Q: A cysteine sits among the leucines and glutamates of a helix in this binding site. The target is a DUF5085 domain-containing protein from Clostridium, with this sequence: MKIKNKSLELNNLLAIEQVCKKDEVVKLMAELKKFIIDNDLYPTGPVVYQILDEGQESRNTYKVYIPINASVKLSSDSQLEFINRISLESSLSCRVVDEEDLEMSKELLKLCAEQSDKRLIEPFYYVYLDGYGDPIFDIFSEIQD

The starting minibinder is: QKRRSFRRFFVLRLTDSNGRKRILFVDKLDEDDDGDRPDMIVRIIDLDEGKMREFLFYRDSDDDPLDFDLDIEEFDLDN

The predicted pose of the binder on its target:
């Protein structure tokens, strides 16, 4: 397993934020993908999400992002948000091949940063990679100087 | 040649979103004495599965102190 200091750069993102259970996040991803296709847009990169707040009964606030091929204008009553850019110039990252290892891997990244007297900025970004079965994650956390 | 290494050792407890519990034993080594030793050793006990994973942290690049290569080994605790 490799831990790397690298950037995360994403442009022209559609985002949706919702309180839901972990097993409902994939449905949220699918809803956002359907909106993209239905509006003659296409993704330019992987799905990304964050866990913004941990709630009761395993219901958390998730924010899901998909980079797309163009800027969009959304109505004022839309549930979606358009974000011009997400840019982490310096972040710690690793690849997680089992979802059950996500929390452990986040802790390993924190320990690694601490070894160099650095702190990580939460919440983490989770790059969701579809491996034709089980998901693979690239996790990122911005390094605080 | 014998040298006393200064170490920082501590224990962390993790519970994930599914309620899975793990204990982390962290051993921060005093530094790379001979270039052959890891900078840190983390042993992770999975209480629900009775398994331990050992992570050996090696610097992966001379130019970036935050890059690490982790050697991972898994053990059954009932043996």
């Amino acid at each position: 397993m490799k831990i790397k200091n690298k950037s995360l750069e994403l442009n022209n993102l559609l985002a949706i934020e919702q309180v839901c259970k972990k097993d409902e996040v994939v449905k949220l991803m699918a809803e956002l993908k359907k909106f993209i296709i239905d509006n003659d847009l296409y993704p330019t990169g992987p799905v990304v999400y964050q866990i913004l707040d941990e709630g009761q009964e395993s219901r958390n606030t998730y924010k899901v992002y998909i980079p797309i091929n163009a800027s969009v204008k959304l109505s004022s009553d839309s549930q979606l948000e358009f974000i011009n850019r997400i840019s982490l110039e310096s972040s710690l990252s690793c690849r997680v091949v089992d979802e059950e290892d996500l929390e452990m891997s986040k802790e390993l990244l924190k320990l690694c940063a601490e070894q160099s007297d650095k702190r990580l900025i939460e919440p983490f970004y989770y790059v969701y990679l579809d491996g034709y079965g089980d998901p693979i994650f690239d996790i990122f956390s911005e390094i605080q100087d | 040649q014998k040298r006393r290494s200064f170490r920082r050792f501590f224990v962390l407890r993790l519970t994930d979103s599914n309620g899975r519990k793990r204990i982390l034993f962290v051993d921060k080594l005093d530094e790379d004495d001979d270039g052959d030793r890891p900078d840190m050793i983390v042993r992770i006990i999975d209480l629900d599965e009775g398994k331990m994973r050992e992570f050996l942290f090696y610097r992966d690049s001379d130019d970036d102190p935050l890059d690490f290569d982790l050697d991972i080994e898994e053990f059954d605790l009932d043996n």

How do they meet?

A: The binder's sheet lies across that helix, and its fifth strand pairs with the target's N-terminal strand. All structures and binding effects here are computed, not measured.

Q: What does Phe55Ile do in the binder's fourth strand?

A: It is predicted to be tolerated, without gain, so the starting design remains the current lead. The ring reaches target Met104 and Leu108, while the smaller isoleucine keeps only Leu108, which appears to suffice.

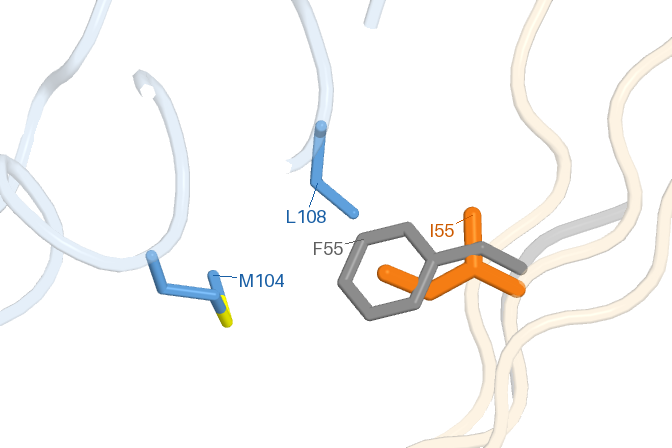
Phe55Ile beside target Met104 and Leu108, with the old side chain gray, the new one orange and target residues blue. These views use one predicted model apiece and draw its polar contacts as dashes; some don't hold up in repeat predictions, and the text doesn't count them.

Q: And Phe10Tyr, in the first strand?

A: Expected affinity is about the same, and the substitution is not kept. Tyrosine still rests on target Leu111 and adds a hydrogen bond to Glu114, which may merely replace one with water.

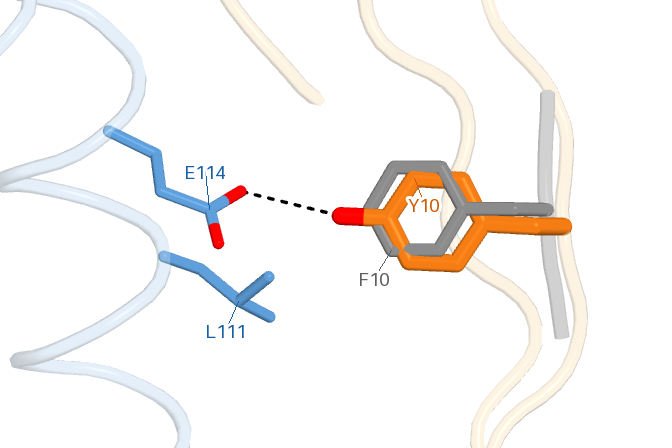
Phe10Tyr with target Leu111 and Glu114.

Q: What about Asn18Phe, in a loop?

A: This variant is less likely to bind, by the model, and is dropped. Asparagine only grazes target Lys22, whereas phenylalanine lies against Lys22, Glu99 and Glu100. Covering charged groups with a nonpolar ring may cost more than the added contact returns.

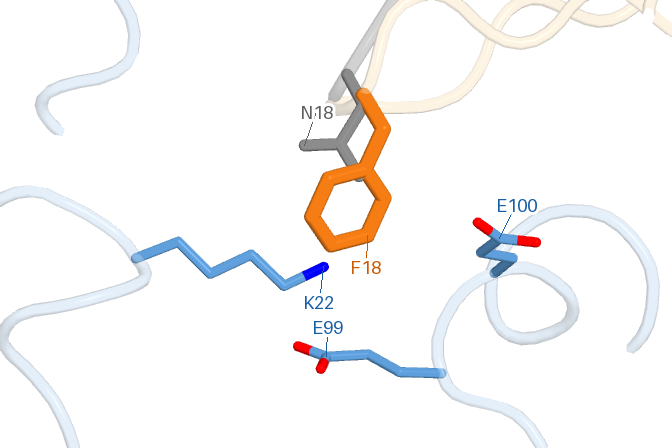
Asn18Phe with target Lys22, Glu99 and Glu100.

Q: How does Asp69Asn fare in the fifth strand?

A: The modelled interaction holds steady, and the lead stays. The neutral amide gives up a salt bridge to target Lys2, as does binder Asp60, so pairing with that lysine seems dispensable.

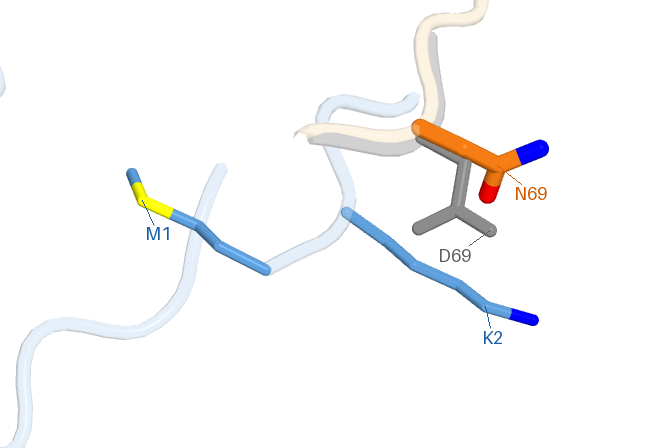
Asp69Asn with target Met1 and Lys2.

Q: What happens with Arg59Ser/Asp69Ile, in the fourth and fifth strands?

A: The pair is predicted to be severely damaging and is discarded. In the lead, binder Arg59 hydrogen-bonds to target Ser116, and binder Asp69 pairs with target Lys2. The variant cannot be placed reliably on the target, so its contacts are unknown, and neither substitution can be singled out.

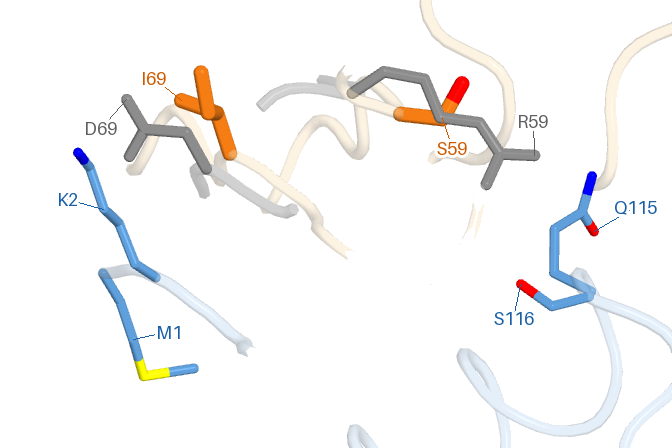
Arg59Ser/Asp69Ile with target Met1, Lys2, Gln115 and Ser116.

Q: And Phe10Arg/Phe57Ile, in the first and fourth strands?

A: This is expected to enhance affinity, and it becomes the current lead. Position 10 trades contact with target Leu111 for a salt bridge to Glu114, while position 57 shifts from target Leu108 to Cys112. Binder Met40 also reaches that cysteine, and binder Phe68 meets target Ile3, although polar links to target Gln115, Lys2 and Asn5 disappear. Charge pairing and a closer fit around the cysteine may both help, but their shares cannot be separated.

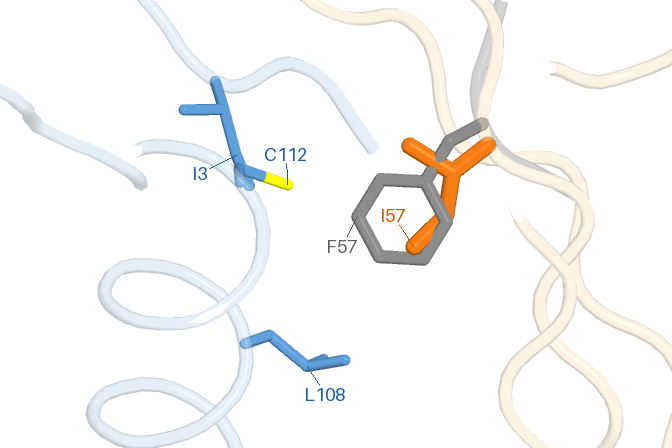
Phe57Ile with target Ile3, Leu108 and Cys112.

Q: On that lead, what does Arg10Lys/Asp60Glu do?

A: It is about as likely to bind, by the model, and is not adopted. Lysine keeps the bridge to target Glu114, and the loop glutamate keeps the one to target Lys4, though binder Asp67 loses its own bridge there. Charge seems to matter more than exact shape at these positions.

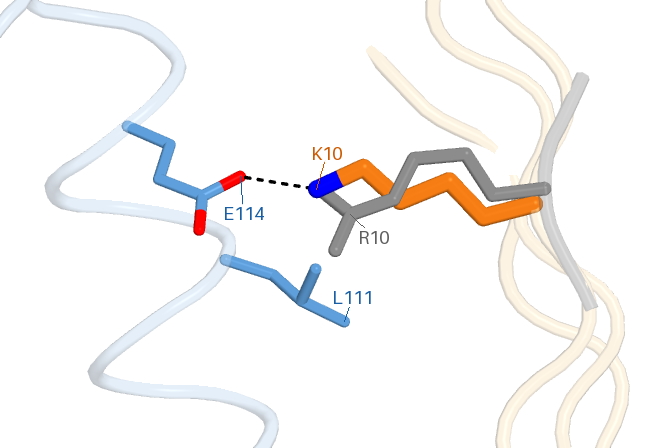
Arg10Lys with target Leu111 and Glu114.

Q: What about Asp67Glu/Leu70Gly, in and just before the fifth strand?

A: The variant is expected to be a weaker binder, so the lead stands. Glutamate still pairs with target Lys4 but loses the hydrogen bond to the Asn5 backbone. Glycine keeps the backbone bond to target Met1 but has no side chain to lay against Met1 and Ile3, and binder Ile72 loses Met1 too. Despite new polar contacts elsewhere, a barer, more flexible strand could explain this, though either substitution may contribute.

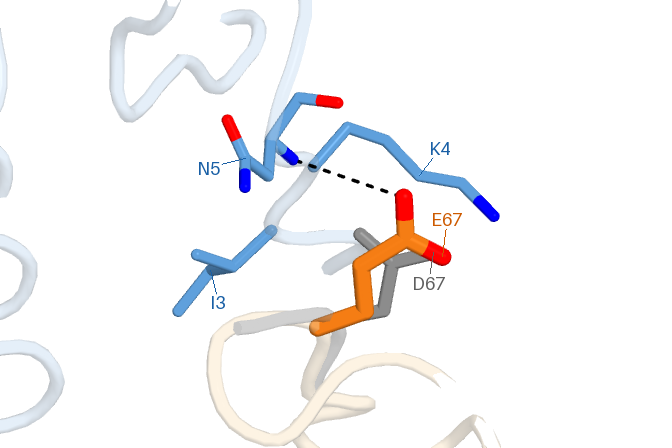
Asp67Glu with target Ile3, Lys4 and Asn5.

Q: And Asp64Asn, in the loop leading to that strand?

A: The modelled interaction gets stronger, making this the current lead. Aspartate only brushes target Asn5, and asparagine has no lasting target contact, while binder Arg59 gains a hydrogen bond to target Ser116. Direct contacts explain little here. Removing a charge from this acidic loop may help it settle.

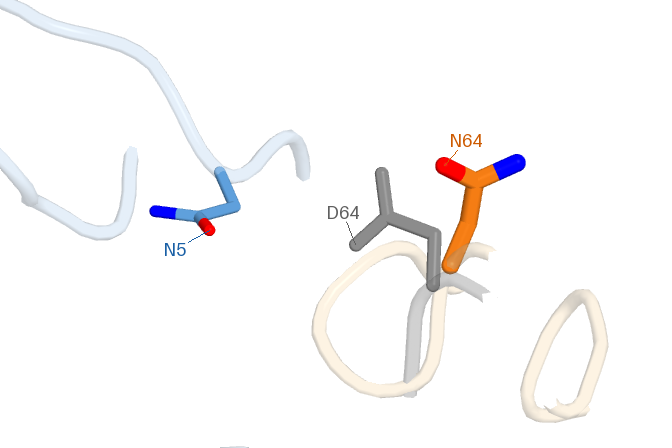
Asp64Asn with target Asn5.

Q: How does Met40Leu do in the third strand?

A: It is predicted to be tolerated, and methionine stays. Leucine holds on to target Leu111 and Gln115 but loses Cys112, suggesting that this position need not reach the cysteine.

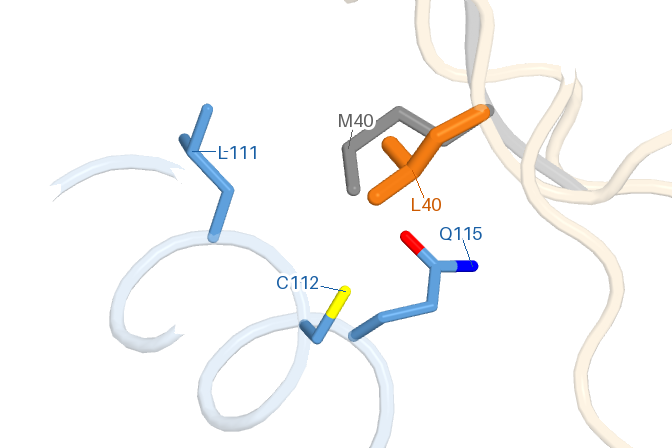
Met40Leu with target Leu111, Cys112 and Gln115.

Q: What of Asp16Arg/Val42Arg, in the first and third strands?

A: Together they are expected to reduce affinity sharply and are not kept. Position 16 loses its contact with target Glu103. Position 42 leaves target Leu108 for Leu111 and the Glu107 backbone, and binder Arg20 and Arg22 lose their links to target Glu100. A long, charged side chain in the nonpolar center may displace the sheet, but its effect is not isolated.

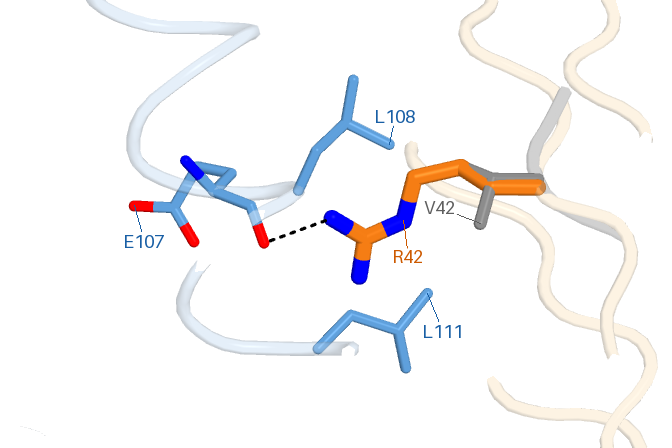
Val42Arg with target Glu107, Leu108 and Leu111.

Q: And Leu12Ile/Asn18Lys, in the first strand and the following loop?

A: Predicted binding is essentially unchanged, and so is the lead. Isoleucine keeps target Glu107 and adds Leu111, while lysine finds no stable partner where asparagine skimmed target Lys22. Unlike phenylalanine at position 18, it can probably stay comfortably in water.

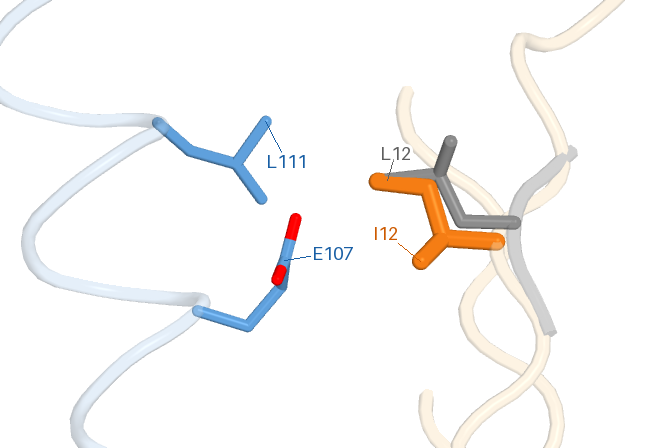
Leu12Ile with target Glu107 and Leu111.

Q: What does Ile44Val/Leu70Val do in the third and fifth strands?

A: The model rates it about equally likely to bind, so it is not carried forward. Binder Val44 still meets target Met104, and binder Val70 retains both the backbone bond to target Met1 and the contact with Met1 and Ile3 that glycine lacks.

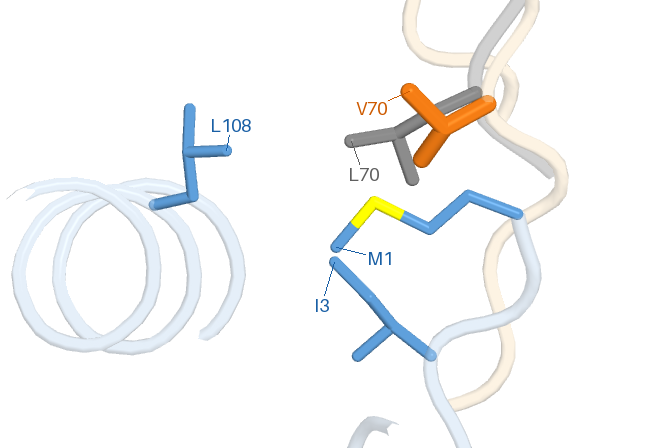
Leu70Val with target Met1, Ile3 and Leu108.

Q: And Asp39Val/Leu70Val, in those same strands?

A: The pair is predicted to be neutral, leaving the lead in place. Valine at 39 sits against target Gln115, which aspartate hardly reaches, and position 70 again keeps its contacts. Binder Phe68 loses target Gln115 amid other shifts, so gains and losses may cancel.

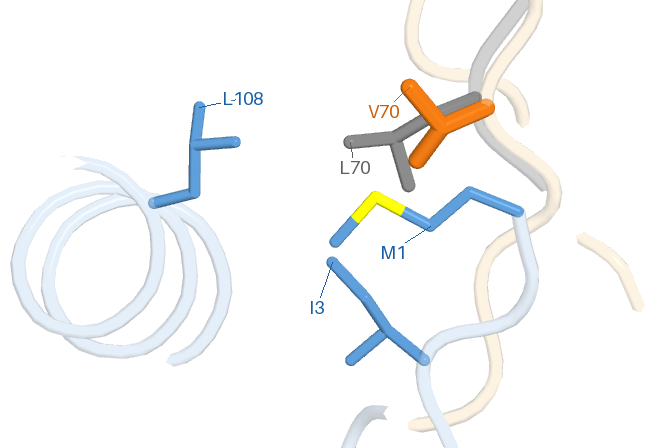
Leu70Val near target Met1, Ile3 and Leu108.

Q: What about Leu14Asn/Phe68Trp, in the first and fifth strands?

A: The modelled interaction gets much weaker, and the variant is set aside. Asparagine loses leucine's contact with target Glu107, and binder Arg10 parts from target Glu114. Tryptophan preserves the backbone bond to target Ile3 and the contacts with Ile3, Cys112 and Gln115. The cause could be lost packing at 14, extra bulk at 68, or both.

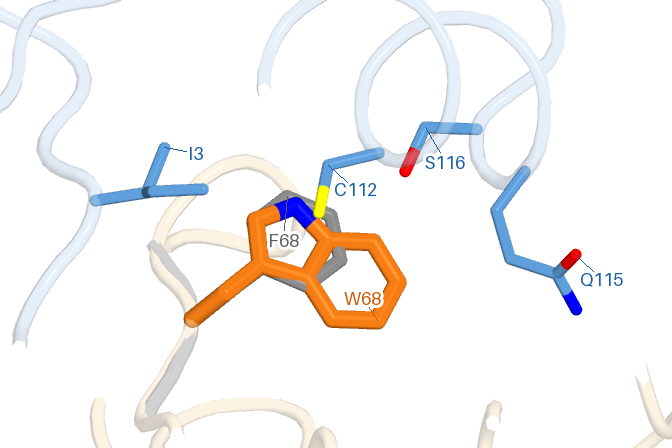
Phe68Trp with target Ile3, Cys112, Gln115 and Ser116.

Q: How does Lys28Thr fare in the second strand?

A: Expected affinity stays level, and lysine is retained. Threonine gives up the salt bridge to target Glu114 and only skims Gln115. Binder Arg59 also loses its bond to target Ser116, which cautions against crediting that bond for the gain from Asp64Asn.

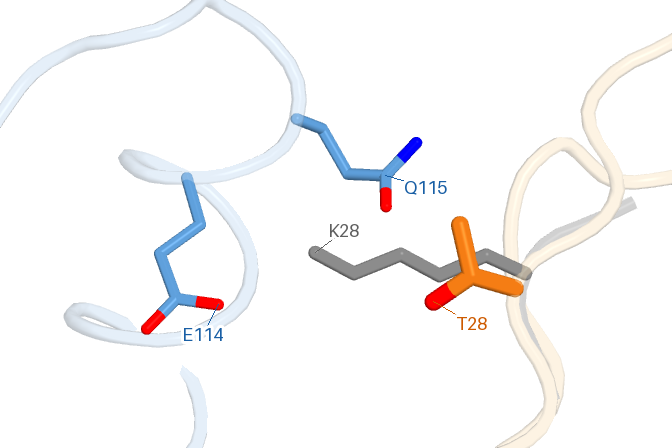
Lys28Thr with target Glu114 and Gln115.

Q: And Asp16Tyr/Ile44Leu, in the first and third strands?

A: This is expected to be a far weaker binder and is dropped. The positions still touch target Glu103 and Met104, respectively, but binder Leu12 loses target Glu107 and binder Arg53 loses target Met104. Altered shapes may disturb neighbors, though the contacts do not account well for so large a fall.

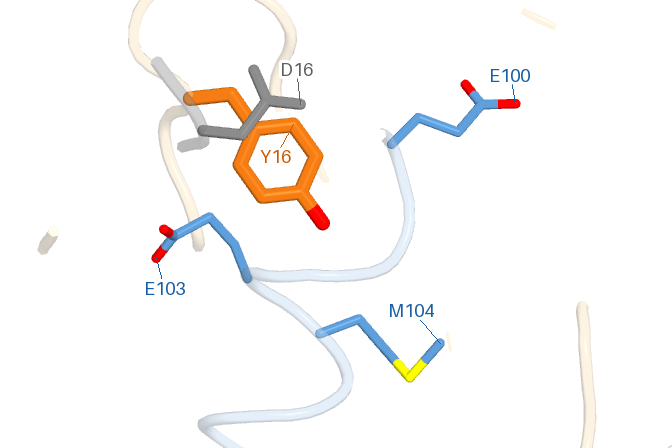
Asp16Tyr with target Glu100, Glu103 and Met104.

Q: What happens with Val42Pro/Ile44Met, both in the third strand?

A: It is predicted to be highly damaging, so the lead is unchanged. Proline keeps target Leu108 and adds Leu111, and methionine keeps target Met104, while binder Arg22 loses its bond to the backbone of target Glu100. Proline lacks the amide hydrogen used in strand pairing and may distort the sheet, although methionine could share the blame.

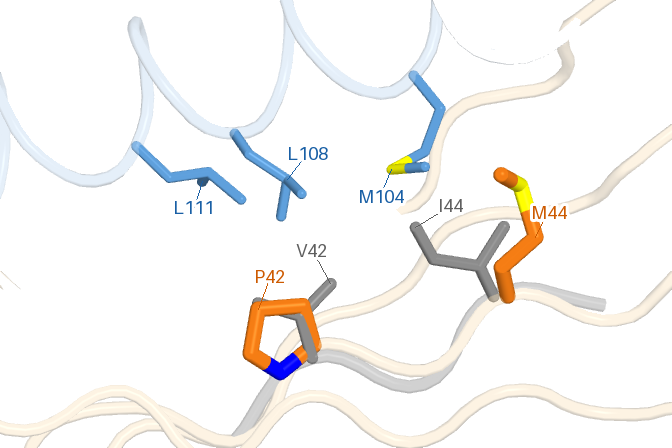
Val42Pro/Ile44Met with target Met104, Leu108 and Leu111.

Q: Which design comes out best overall?

A: The one carrying Phe10Arg/Phe57Ile/Asp64Asn, which is expected to be a stronger binder than the start and has a confidently predicted interface. Its sequence is: QKRRSFRRFRVLRLTDSNGRKRILFVDKLDEDDDGDRPDMIVRIIDLDEGKMREFLIYRDSDDNPLDFDLDIEEFDLDN

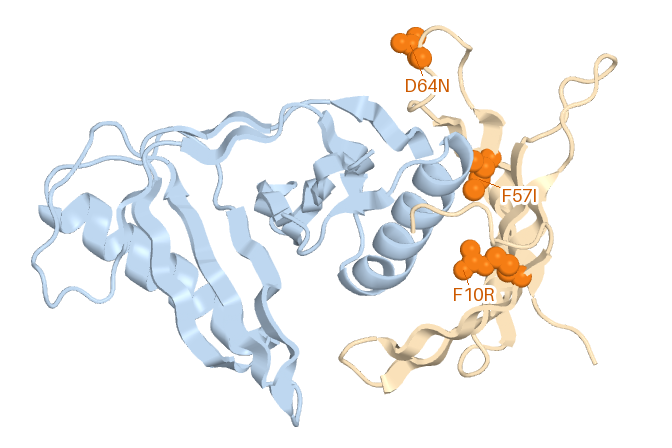
The final complex, with the target pale blue, the binder pale orange and the side chains from Phe10Arg/Phe57Ile/Asp64Asn as orange spheres.

Q: So what does this target want from a binder?

A: The predictions favor a nonpolar sheet face over target Met104, Leu108, Leu111 and Cys112, supplied by binder Val26, Met40, Val42, Ile44, Phe55 and Ile57. Leucine at 40, valine at 44 and isoleucine at 55 also serve. Around that patch they favor positive charges, with binder Arg20, Arg22 and Arg53 facing target Glu100 and Asp101, and arginine or lysine at 10 facing target Glu114. Binder Phe68 and Leu70 pair with the target's N-terminal strand, where valine also suits position 70, and the nearby loop does better with asparagine than aspartate at 64.

They disfavor phenylalanine at binder position 18. The other warnings come only from paired substitutions and are less certain: avoid arginine or proline at 42, glycine at 70 and bulky replacements for Asp16, along with the combinations Leu14Asn/Phe68Trp and Arg59Ser/Asp69Ile.